Antibody design against an Actinomycetes S4 domain protein

The site on this RNA-binding S4 domain-containing protein from Actinomycetes posed a problem of mixed chemistry. It consisted mostly of loops, where a few nonpolar side chains lay among amides, charged groups and exposed backbone. A binder had to cover the nonpolar surface while compensating polar groups for the water they lost.

Target sequence: MNDVPVKLPIRLGQFLKLANLAESGAHARELVENGDVLLNGAPCTQRGKQLTEGDKVSAHGETITVVAE

Starting antibody Fv: VH: QVQLVQSGAEVKKPGASVKVSCKASGYTFTDLLIHWVRQAPGQGLEWMGWIFPKKGRTNFAQIFQGRVTLTRDTSISTAYMDLNRLKSDDTAVYYCARPFPTKDNINGQTMGVWGAGTTVTVSS VL: DIQMTQSPSSLSASVGDRVTITCQASQDISKKLNWYQQQPGKAPKLLIYDATSLQTGVPSRFSGSGSGTDFTFTISSLQPEDIGTYYCQQFYTGVTFGGGTKLEIK

The predicted pose of the binder on its target:
């Protein structure tokens, strides 16, 4: 349902900003480093993690799926 | 340099509980999941669950819901697995494992570094 | 839970043979699948992650392919040290291991 088309490759930190799950780069960094971001249901603390089509990214109780443009 | 050192072998009676420890060194303990996987004699690998040490968040295989508890003590970089209401078919080697992280090449659900295993024997 | 059906459950092959092992997921798991080798008496060793990526230090004769529900693990030329049991593991929703494939040398 919640899909965000993006140009791949994209890193987790970039996606958080683009998908409005984070307000800024600093906010994205804080969320990731604190373990508040889930990738496919598990915490991901690496801002530089490259995402693939079909990945589910969750923050603030929202889950957004990565879709290739 | 990276190590996961597990507690020693345990012999238990049916109905008891067991607590296995997994002490991590050589990396920042709070950064990575710790998975727990068991293997009964002659059988395959069976995932039990993971804990994320930074926040204590856990996830469990459905068959272990209600019987397994995963905890950690971040001050001594140690994860714990408690299994209660033991049965003879819980006899197994219990492993802890963590992801094989690099700066740019990680998923949090690989099991790249493994402990040596802890044998738990449940017999009457 | 996602079930992983691994085939065959055992096989015997000669040194130099091409060996193929498959895993089938009960639903689409994208490329969220890893392969492990376990030699007798030892902890498992990660060989392939994300379906196709070779782990550092793993010989190039090992490879993986597939996406979605059907995955293949291949040893291009079997060596004596490749004996053991091979497991696939999905990580798209929770974690599930396949039942294992025991590989023996004829």
């Amino acid at each position: 349902m919640n899909d965000v088309p993006v140009k791949l490759p994209i890193r987790l930190g970039q996606f958080l900003k683009l998908a409005n799950l984070a307000e800024s780069g600093a906010h994205a960094r804080e969320l990731v480093e604190n373990g508040d971001v889930l990738l496919n249901g598990a915490p991901c603390t690496q801002r530089g993690k490259q995402l693939t089509e079909g990945d589910k990214v969750s923050a603030h109780g929202e889950t957004i799926t990565v879709v290739a443009e | 340099q990276v190590q996961l050192v597990q507690s020693g072998a345990e012999v238990k009676k049916p109905g008891a509980s067991v607590k296995v420890s997994c002490k991590a060194s050589g990396y920042t303990f709070t950064d990575l999941l710790i998975h727990w996987v068991r293997q009964a004699p002659g059988q395959g690998l069976e995932w039990m669950g993971w804990i994320f040490p930074k926040k204590g968040r856990t996830n469990f295989a459905q068959i272990f819901q209600g019987r397994v508890t995963l905890t950690r003590d971040t001050s001594i970089s140690t994860a714990y697995m408690d299994l209660n209401r033991l049965k003879s078919d819980d006899t197994a080697v219990y492993y802890c494992a963590r992801p094989f992280p690099t700066k740019d090449n990680i998923n949090g659900q690989t099991m790249g570094v493994w402990g040596a295993g802890t044998t738990v024997t449940v017999s009457s | 839970d996602i079930q992983m059906t691994q085939s065959p459950s055992s096989l015997s092959a000669s040194v130099g043979d091409r060996v193929t092992i498959t895993c089938q997921a009960s639903q689409d798991i994208s490329k969220k699948l890893n392969w492990y080798q376990q030699q007798p008496g030892k902890a498992p060793k990660l060989l392939i992650y994300d379906a196709t990526s070779l782990q550092t230090g793993v010989p190039s004769r090992f490879s993986g392919s597939g996406s979605g529900t059907d995955f293949t693990f291949t040893i291009s030329s079997l060596q004596p040290e490749d004996i053991g049991t091979y497991y696939c593991q999905q990580f798209y929703t929770g974690v599930t291991f396949g039942g294992g494939t025991k590989l023996e040398i004829k």

All structures and binding outcomes described here were predicted, and none was measured. Residues are numbered sequentially along each chain, rather than by an antibody scheme. Each step was compared with the parent sequence, meaning the best design up to that point.

Step 1. Heavy-chain Leu33→Val, in CDR-H1, was computed to be favorable. Both side chains rested against target Pro43, but with valine, heavy-chain Trp50 gained a hydrogen bond to the backbone of target Gly41, and light-chain Lys32 and Phe91 settled against target Asn40. The shorter side chain may have allowed a closer fit. Valine was carried forward.

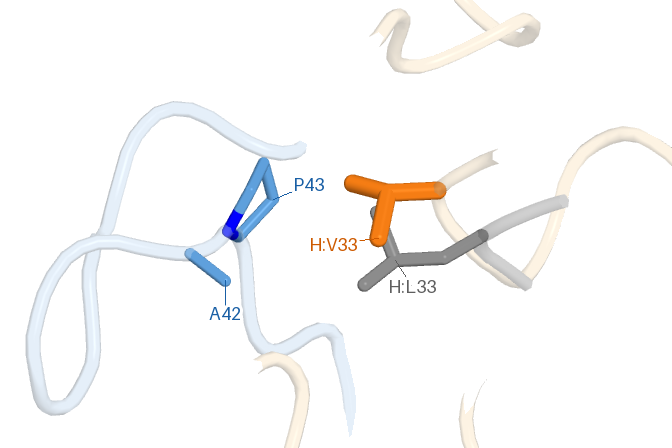
Heavy-chain Leu33→Val beside target Ala42 and Pro43, with the old side chain gray, the new one orange and target residues blue. Only one of the repeated predictions is pictured each time, with dashes for its possible hydrogen bonds; the discussion ignores those that don't recur across predictions.

Step 2. Heavy-chain Arg57→Lys + Gln109→Asn was computed to be favorable. Position 57, in CDR-H2, went from grazing target Gly35 and Asp36 to grazing Leu38. In CDR-H3, Asn109 kept the hydrogen bond to the backbone of target Asn40 but gave up contact with Ala42. Heavy-chain Asn105 gained a hydrogen bond to target Lys49, while heavy-chain Lys55 lost its salt bridge to target Asp36. Neither change could be credited alone, and both entered the parent sequence.

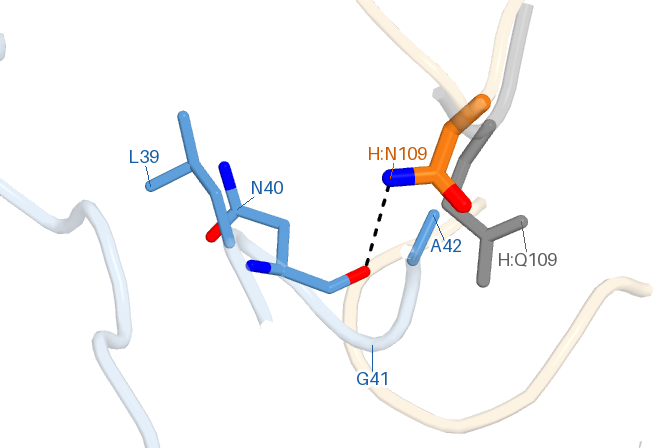
Heavy-chain Gln109→Asn with target Leu39, Asn40, Gly41 and Ala42.

Step 3. In CDR-H2, heavy-chain Lys55→Arg + Lys57→Gly was computed to be strongly unfavorable. Arg55 stayed against target Asn34 and restored the salt bridge to Asp36. Gly57 lost the faint contact with target Leu38, and heavy-chain Asn105 lost its bond to target Lys49. Glycine may have loosened the loop, and the recovered charge pair did not rescue the design.

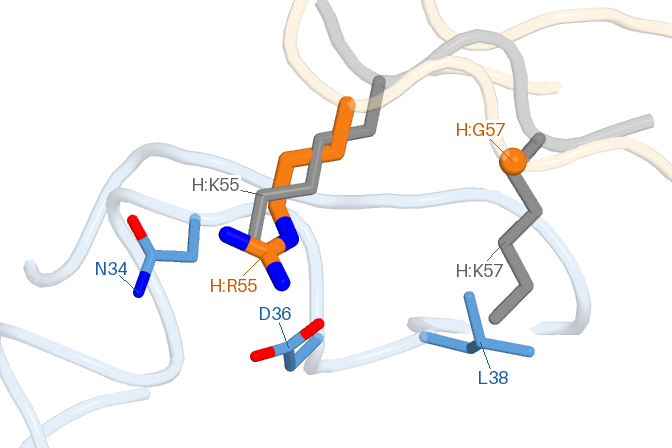
Heavy-chain Lys55→Arg + Lys57→Gly with target Asn34, Asp36 and Leu38.

Step 4. The computed effect of heavy-chain Trp50→Asn + Lys103→Phe was strongly unfavorable. Trp50, in CDR-H2, had lain against target Pro43, and the backbone of Lys103, in CDR-H3, had hydrogen-bonded to target Gln46. The variant could not be placed reliably on the target. Aromatic rings pair well with proline, so losing tryptophan was a plausible cause, although this step did not isolate it.

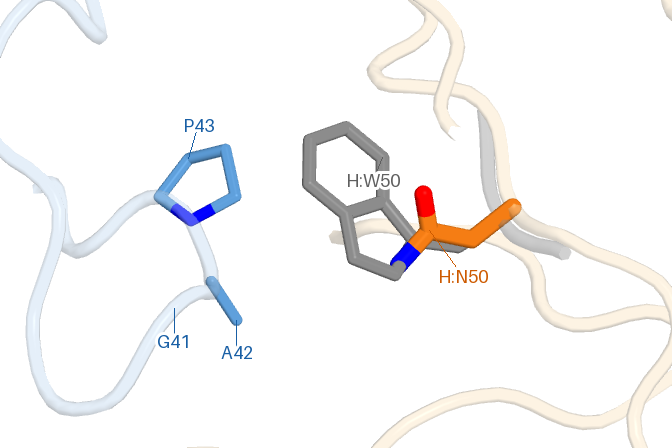
Heavy-chain Trp50→Asn laid onto the earlier design's pose, with target Gly41, Ala42 and Pro43.

Step 5. Light-chain Lys32→His, in CDR-L1, was computed to be unfavorable. Lysine had touched target Asn40 and formed a salt bridge with Asp55. Histidine touched both and hydrogen-bonded to the backbone of target Gly54, but the bridge was gone. Being shorter and mostly neutral, it probably suited the carboxylate less well. Heavy-chain Lys55 regained its bridge to target Asp36 without offsetting the loss.

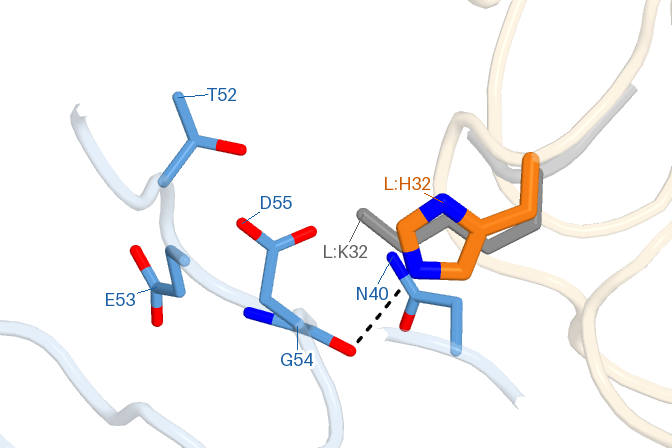
Light-chain Lys32→His with target Asn40, Thr52, Glu53, Gly54 and Asp55.

Step 6. Together, heavy-chain Asp31→Asn + Asn107→Gly were computed to be unfavorable. Position 31, in CDR-H1, went from brushing target Thr45 to bonding with it through its own backbone, while position 107, in CDR-H3, traded a faint contact with target Lys49 for one with Pro43. The bridge to target Asp36 returned, and the light chain gained hydrogen bonds to target Thr52 and Glu53. However, the backbone of heavy-chain Ile106 lost its bond to target Gln46, suggesting that a disturbed CDR-H3 outweighed those gains.

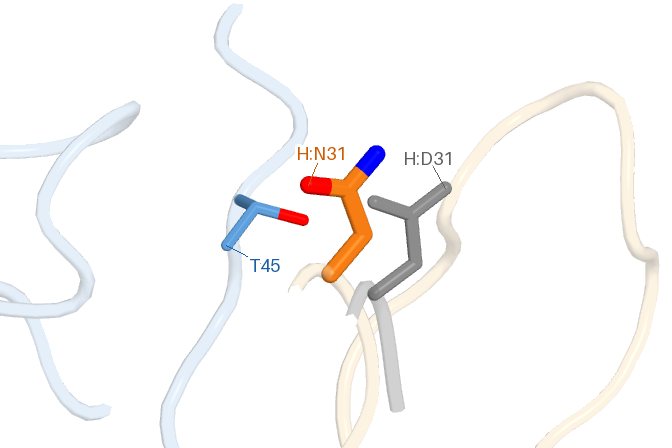
Heavy-chain Asp31→Asn with target Thr45.

Step 7. Heavy-chain Asp31→His + Asn59→Thr was computed to be highly unfavorable. Asp31 had only skimmed target Thr45, as Asn59 in CDR-H2 had target Gly41, yet the variant gave no dependable model of the complex. Such marginal contacts did not explain so large a loss.

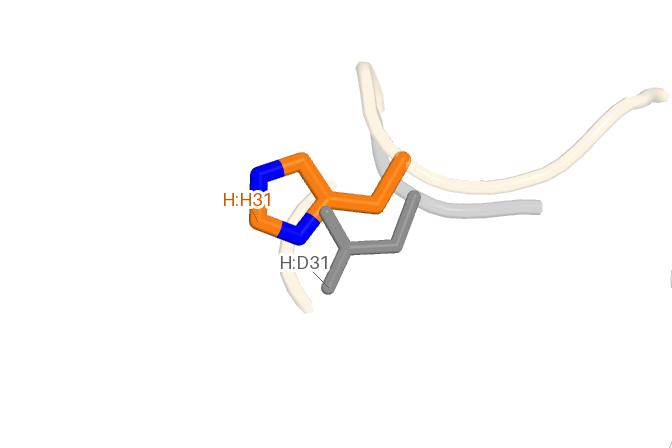
Heavy-chain Asp31→His, with no target residue near enough to draw.

Step 8. For heavy-chain Phe52→Gly + light-chain Thr93→Val, the computed result was strongly unfavorable. Phe52, in CDR-H2, had covered target Gly35, Pro43 and Thr45, and Thr93, in CDR-L3, had hydrogen-bonded to target Lys56. With the ring and the hydroxyl both removed, the binding arrangement became uncertain. Either loss could have been responsible.

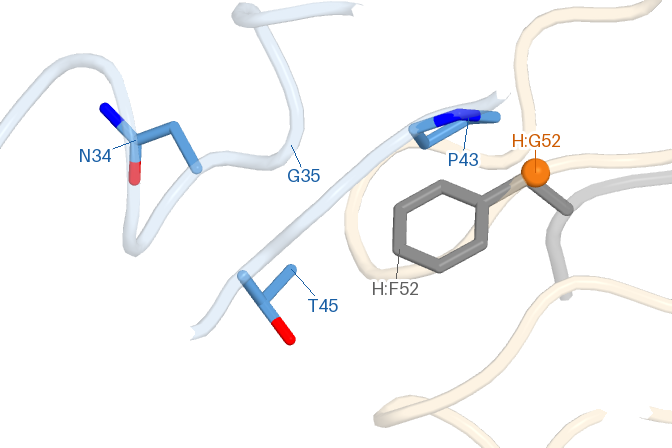
Heavy-chain Phe52→Gly with target Asn34, Gly35, Pro43 and Thr45.

Step 9. Heavy-chain Asn107→Tyr was computed to be unfavorable. Tyrosine leaned on target Lys49, which asparagine had scarcely reached. Heavy-chain Trp50 also gained contact with target Leu38, and the backbone of heavy-chain Asp104 bonded to target Gln46. These gains did not explain the result. Since the design with glycine here also fared worse, asparagine may have helped to shape the loop.

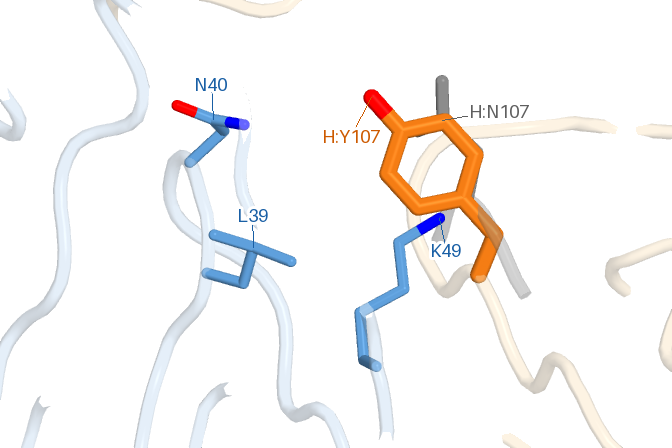
Heavy-chain Asn107→Tyr with target Leu39, Asn40 and Lys49.

Step 10. In CDR-L3, light-chain Phe91→His was computed to be very unfavorable. Phenylalanine had sat against target Asn40, and with histidine no trustworthy placement emerged. A smaller, more polar ring apparently could not supply the same packing, whether against the target or within the antibody.

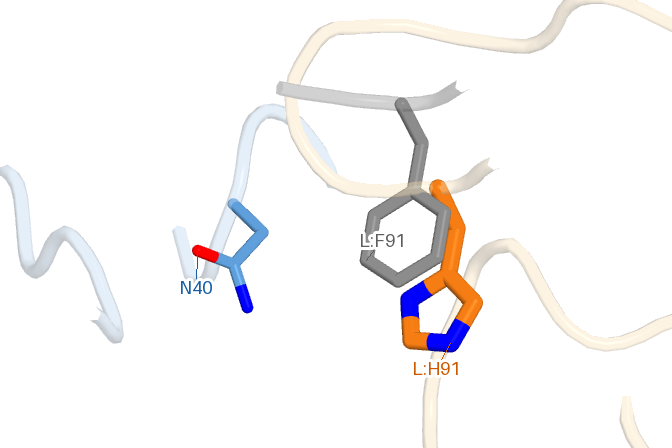
Light-chain Phe91→His with target Asn40.

Step 11. Heavy-chain Trp50→Val was computed to be strongly unfavorable. The ring that had met target Pro43 was gone, and the complex could no longer be modelled with confidence. As neither valine nor the asparagine of step 4 was tolerated in its design, the position probably needed tryptophan's broad aromatic face, beyond simple hydrophobicity.

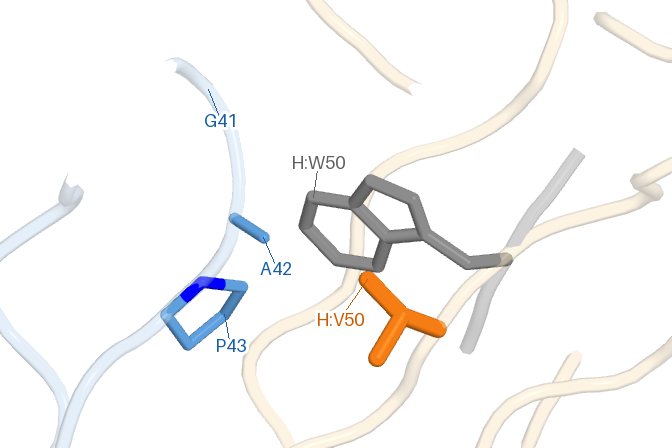
Heavy-chain Trp50→Val with target Gly41, Ala42 and Pro43.

Step 12. Heavy-chain Ile106→Met, in CDR-H3, was computed to be roughly neutral. Isoleucine had rested on target Gln46, with its backbone bonded to target Gln46 and Lys49. Methionine kept the Gln46 contacts and reached target Cys44 but lost the Lys49 bond, apparently an even trade. The parent sequence kept isoleucine.

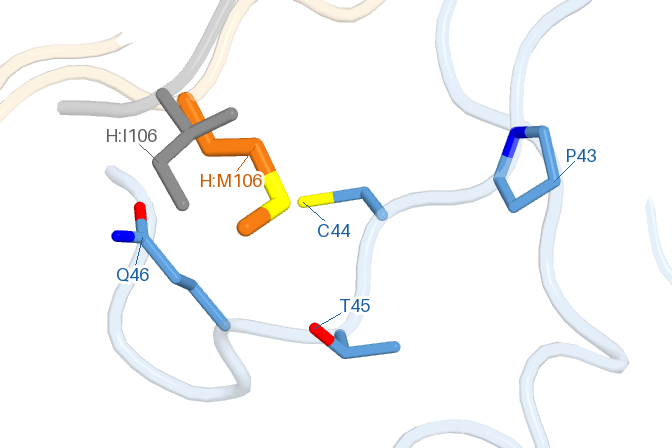
Heavy-chain Ile106→Met with target Pro43, Cys44, Thr45 and Gln46.

Step 13. Heavy-chain Ile106→Val made little computed difference. Valine preserved the packing against target Gln46 and the backbone bonds to Gln46 and Lys49, and heavy-chain Lys55 again paired with target Asp36. The size of the nonpolar side chain here seemed to matter little, and the change was not adopted.

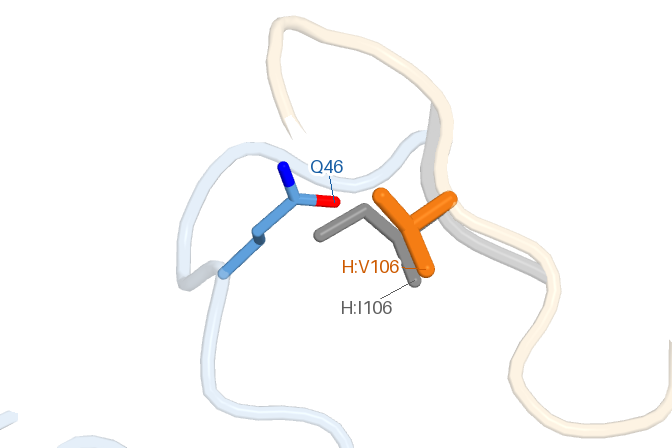
Heavy-chain Ile106→Val with target Gln46.

Step 14. Heavy-chain Val33→Trp + light-chain Tyr92→Glu was computed to be highly unfavorable. Val33 had touched target Pro43, while Tyr92, in CDR-L3, had lain along target Lys56 and bonded to it through its own backbone. Although glutamate could in principle pair with lysine, no reliable complex was predicted. Tryptophan may have crowded a spot where valine had outperformed leucine, but the two changes were not separated.

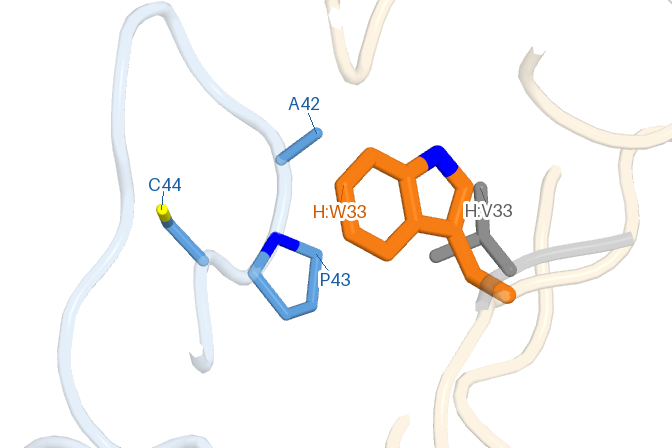
Heavy-chain Val33→Trp with target Ala42, Pro43 and Cys44.

Step 15. Heavy-chain Ile106→Thr + light-chain Tyr92→Ser was computed to be strongly favorable. Each exchanged packing for a side-chain hydrogen bond, Thr106 to target Gln46 and Ser92 to target Lys56, while keeping its backbone bond to the same partner. Position 106 lost its bond to target Lys49, but the backbone of heavy-chain Asn105 now engaged both Gln46 and Lys49. Light-chain Ser30 also bonded to the backbone of target Glu53, while heavy-chain Phe52 left target Gly35. Small hydroxyl side chains probably suited these polar partners better, though the share of each was unknown. Both joined the parent sequence.

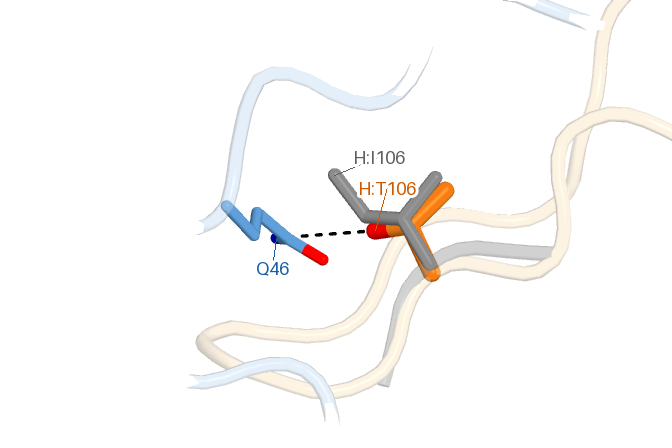
Heavy-chain Ile106→Thr with target Gln46.

Step 16. Heavy-chain Lys103→Leu + light-chain Ser92→Gly was computed to be strongly unfavorable. Gly92 retained the backbone bond to target Lys56 but had no hydroxyl to offer. Position 103 lost its backbone bond to target Gln46 and merely grazed it. The backbone bonds from heavy-chain Thr102 to target Gln46, and from heavy-chain Asn105 to target Gln46 and Lys49, also vanished, although heavy-chain Phe52 regained target Gly35. A shifted CDR-H3, the missing hydroxyl or both could have caused the decline.

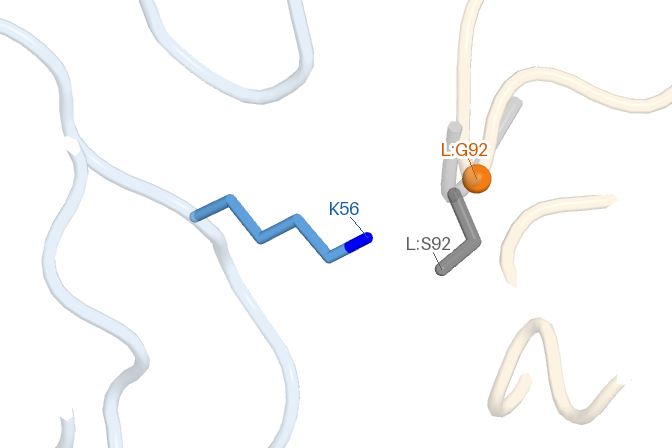
Light-chain Ser92→Gly with target Lys56.

The best design overall came from step 15 and carried heavy-chain Leu33→Val + Arg57→Lys + Ile106→Thr + Gln109→Asn with light-chain Tyr92→Ser. It was computed to be far more favorable than the start, and its interface was predicted with confidence.

Final design: VH: QVQLVQSGAEVKKPGASVKVSCKASGYTFTDLVIHWVRQAPGQGLEWMGWIFPKKGKTNFAQIFQGRVTLTRDTSISTAYMDLNRLKSDDTAVYYCARPFPTKDNTNGNTMGVWGAGTTVTVSS VL: DIQMTQSPSSLSASVGDRVTITCQASQDISKKLNWYQQQPGKAPKLLIYDATSLQTGVPSRFSGSGSGTDFTFTISSLQPEDIGTYYCQQFSTGVTFGGGTKLEIK

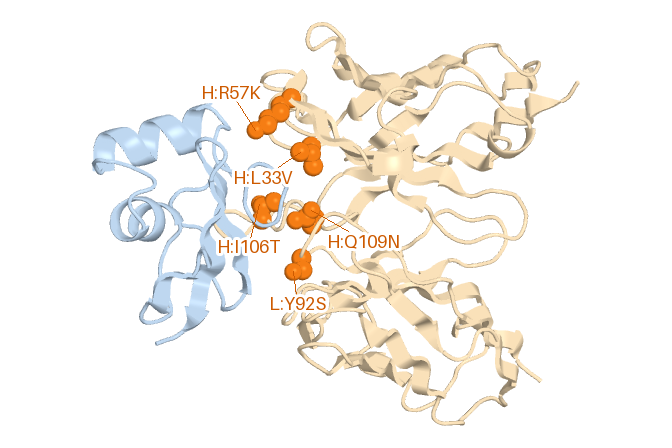
The final complex, with the target pale blue, the binder pale orange and side chains that differ from the start as orange spheres.

The predictions favored aromatic cover for the target loop from Asn40 to Thr45: heavy-chain Trp50 and Phe52 around target Pro43, a compact valine at heavy-chain 33, and light-chain Phe91 against target Asn40. Elsewhere they favored polar partners. The backbone of heavy-chain 102, 103, 105 and 106 held target Gln46, supported by the Thr106 hydroxyl, while heavy-chain Asn105 and Asn109 bonded to target Lys49 and Asn40, respectively. Light-chain Lys32 supplied a positive charge for target Asp55, and light-chain Ser92 and Thr93 offered hydroxyls to target Lys56.

The predictions argued against replacing those aromatic rings or light-chain Lys32, and against tyrosine at heavy-chain 107. Less certainly, because the changes came in pairs, they also disfavored bulk at heavy-chain 33, nonpolar residues at heavy-chain 103 and new glycines in the binding loops. Added contacts alone were a poor guide, and no design that restored the salt bridge to target Asp36 was computed to improve on its parent sequence.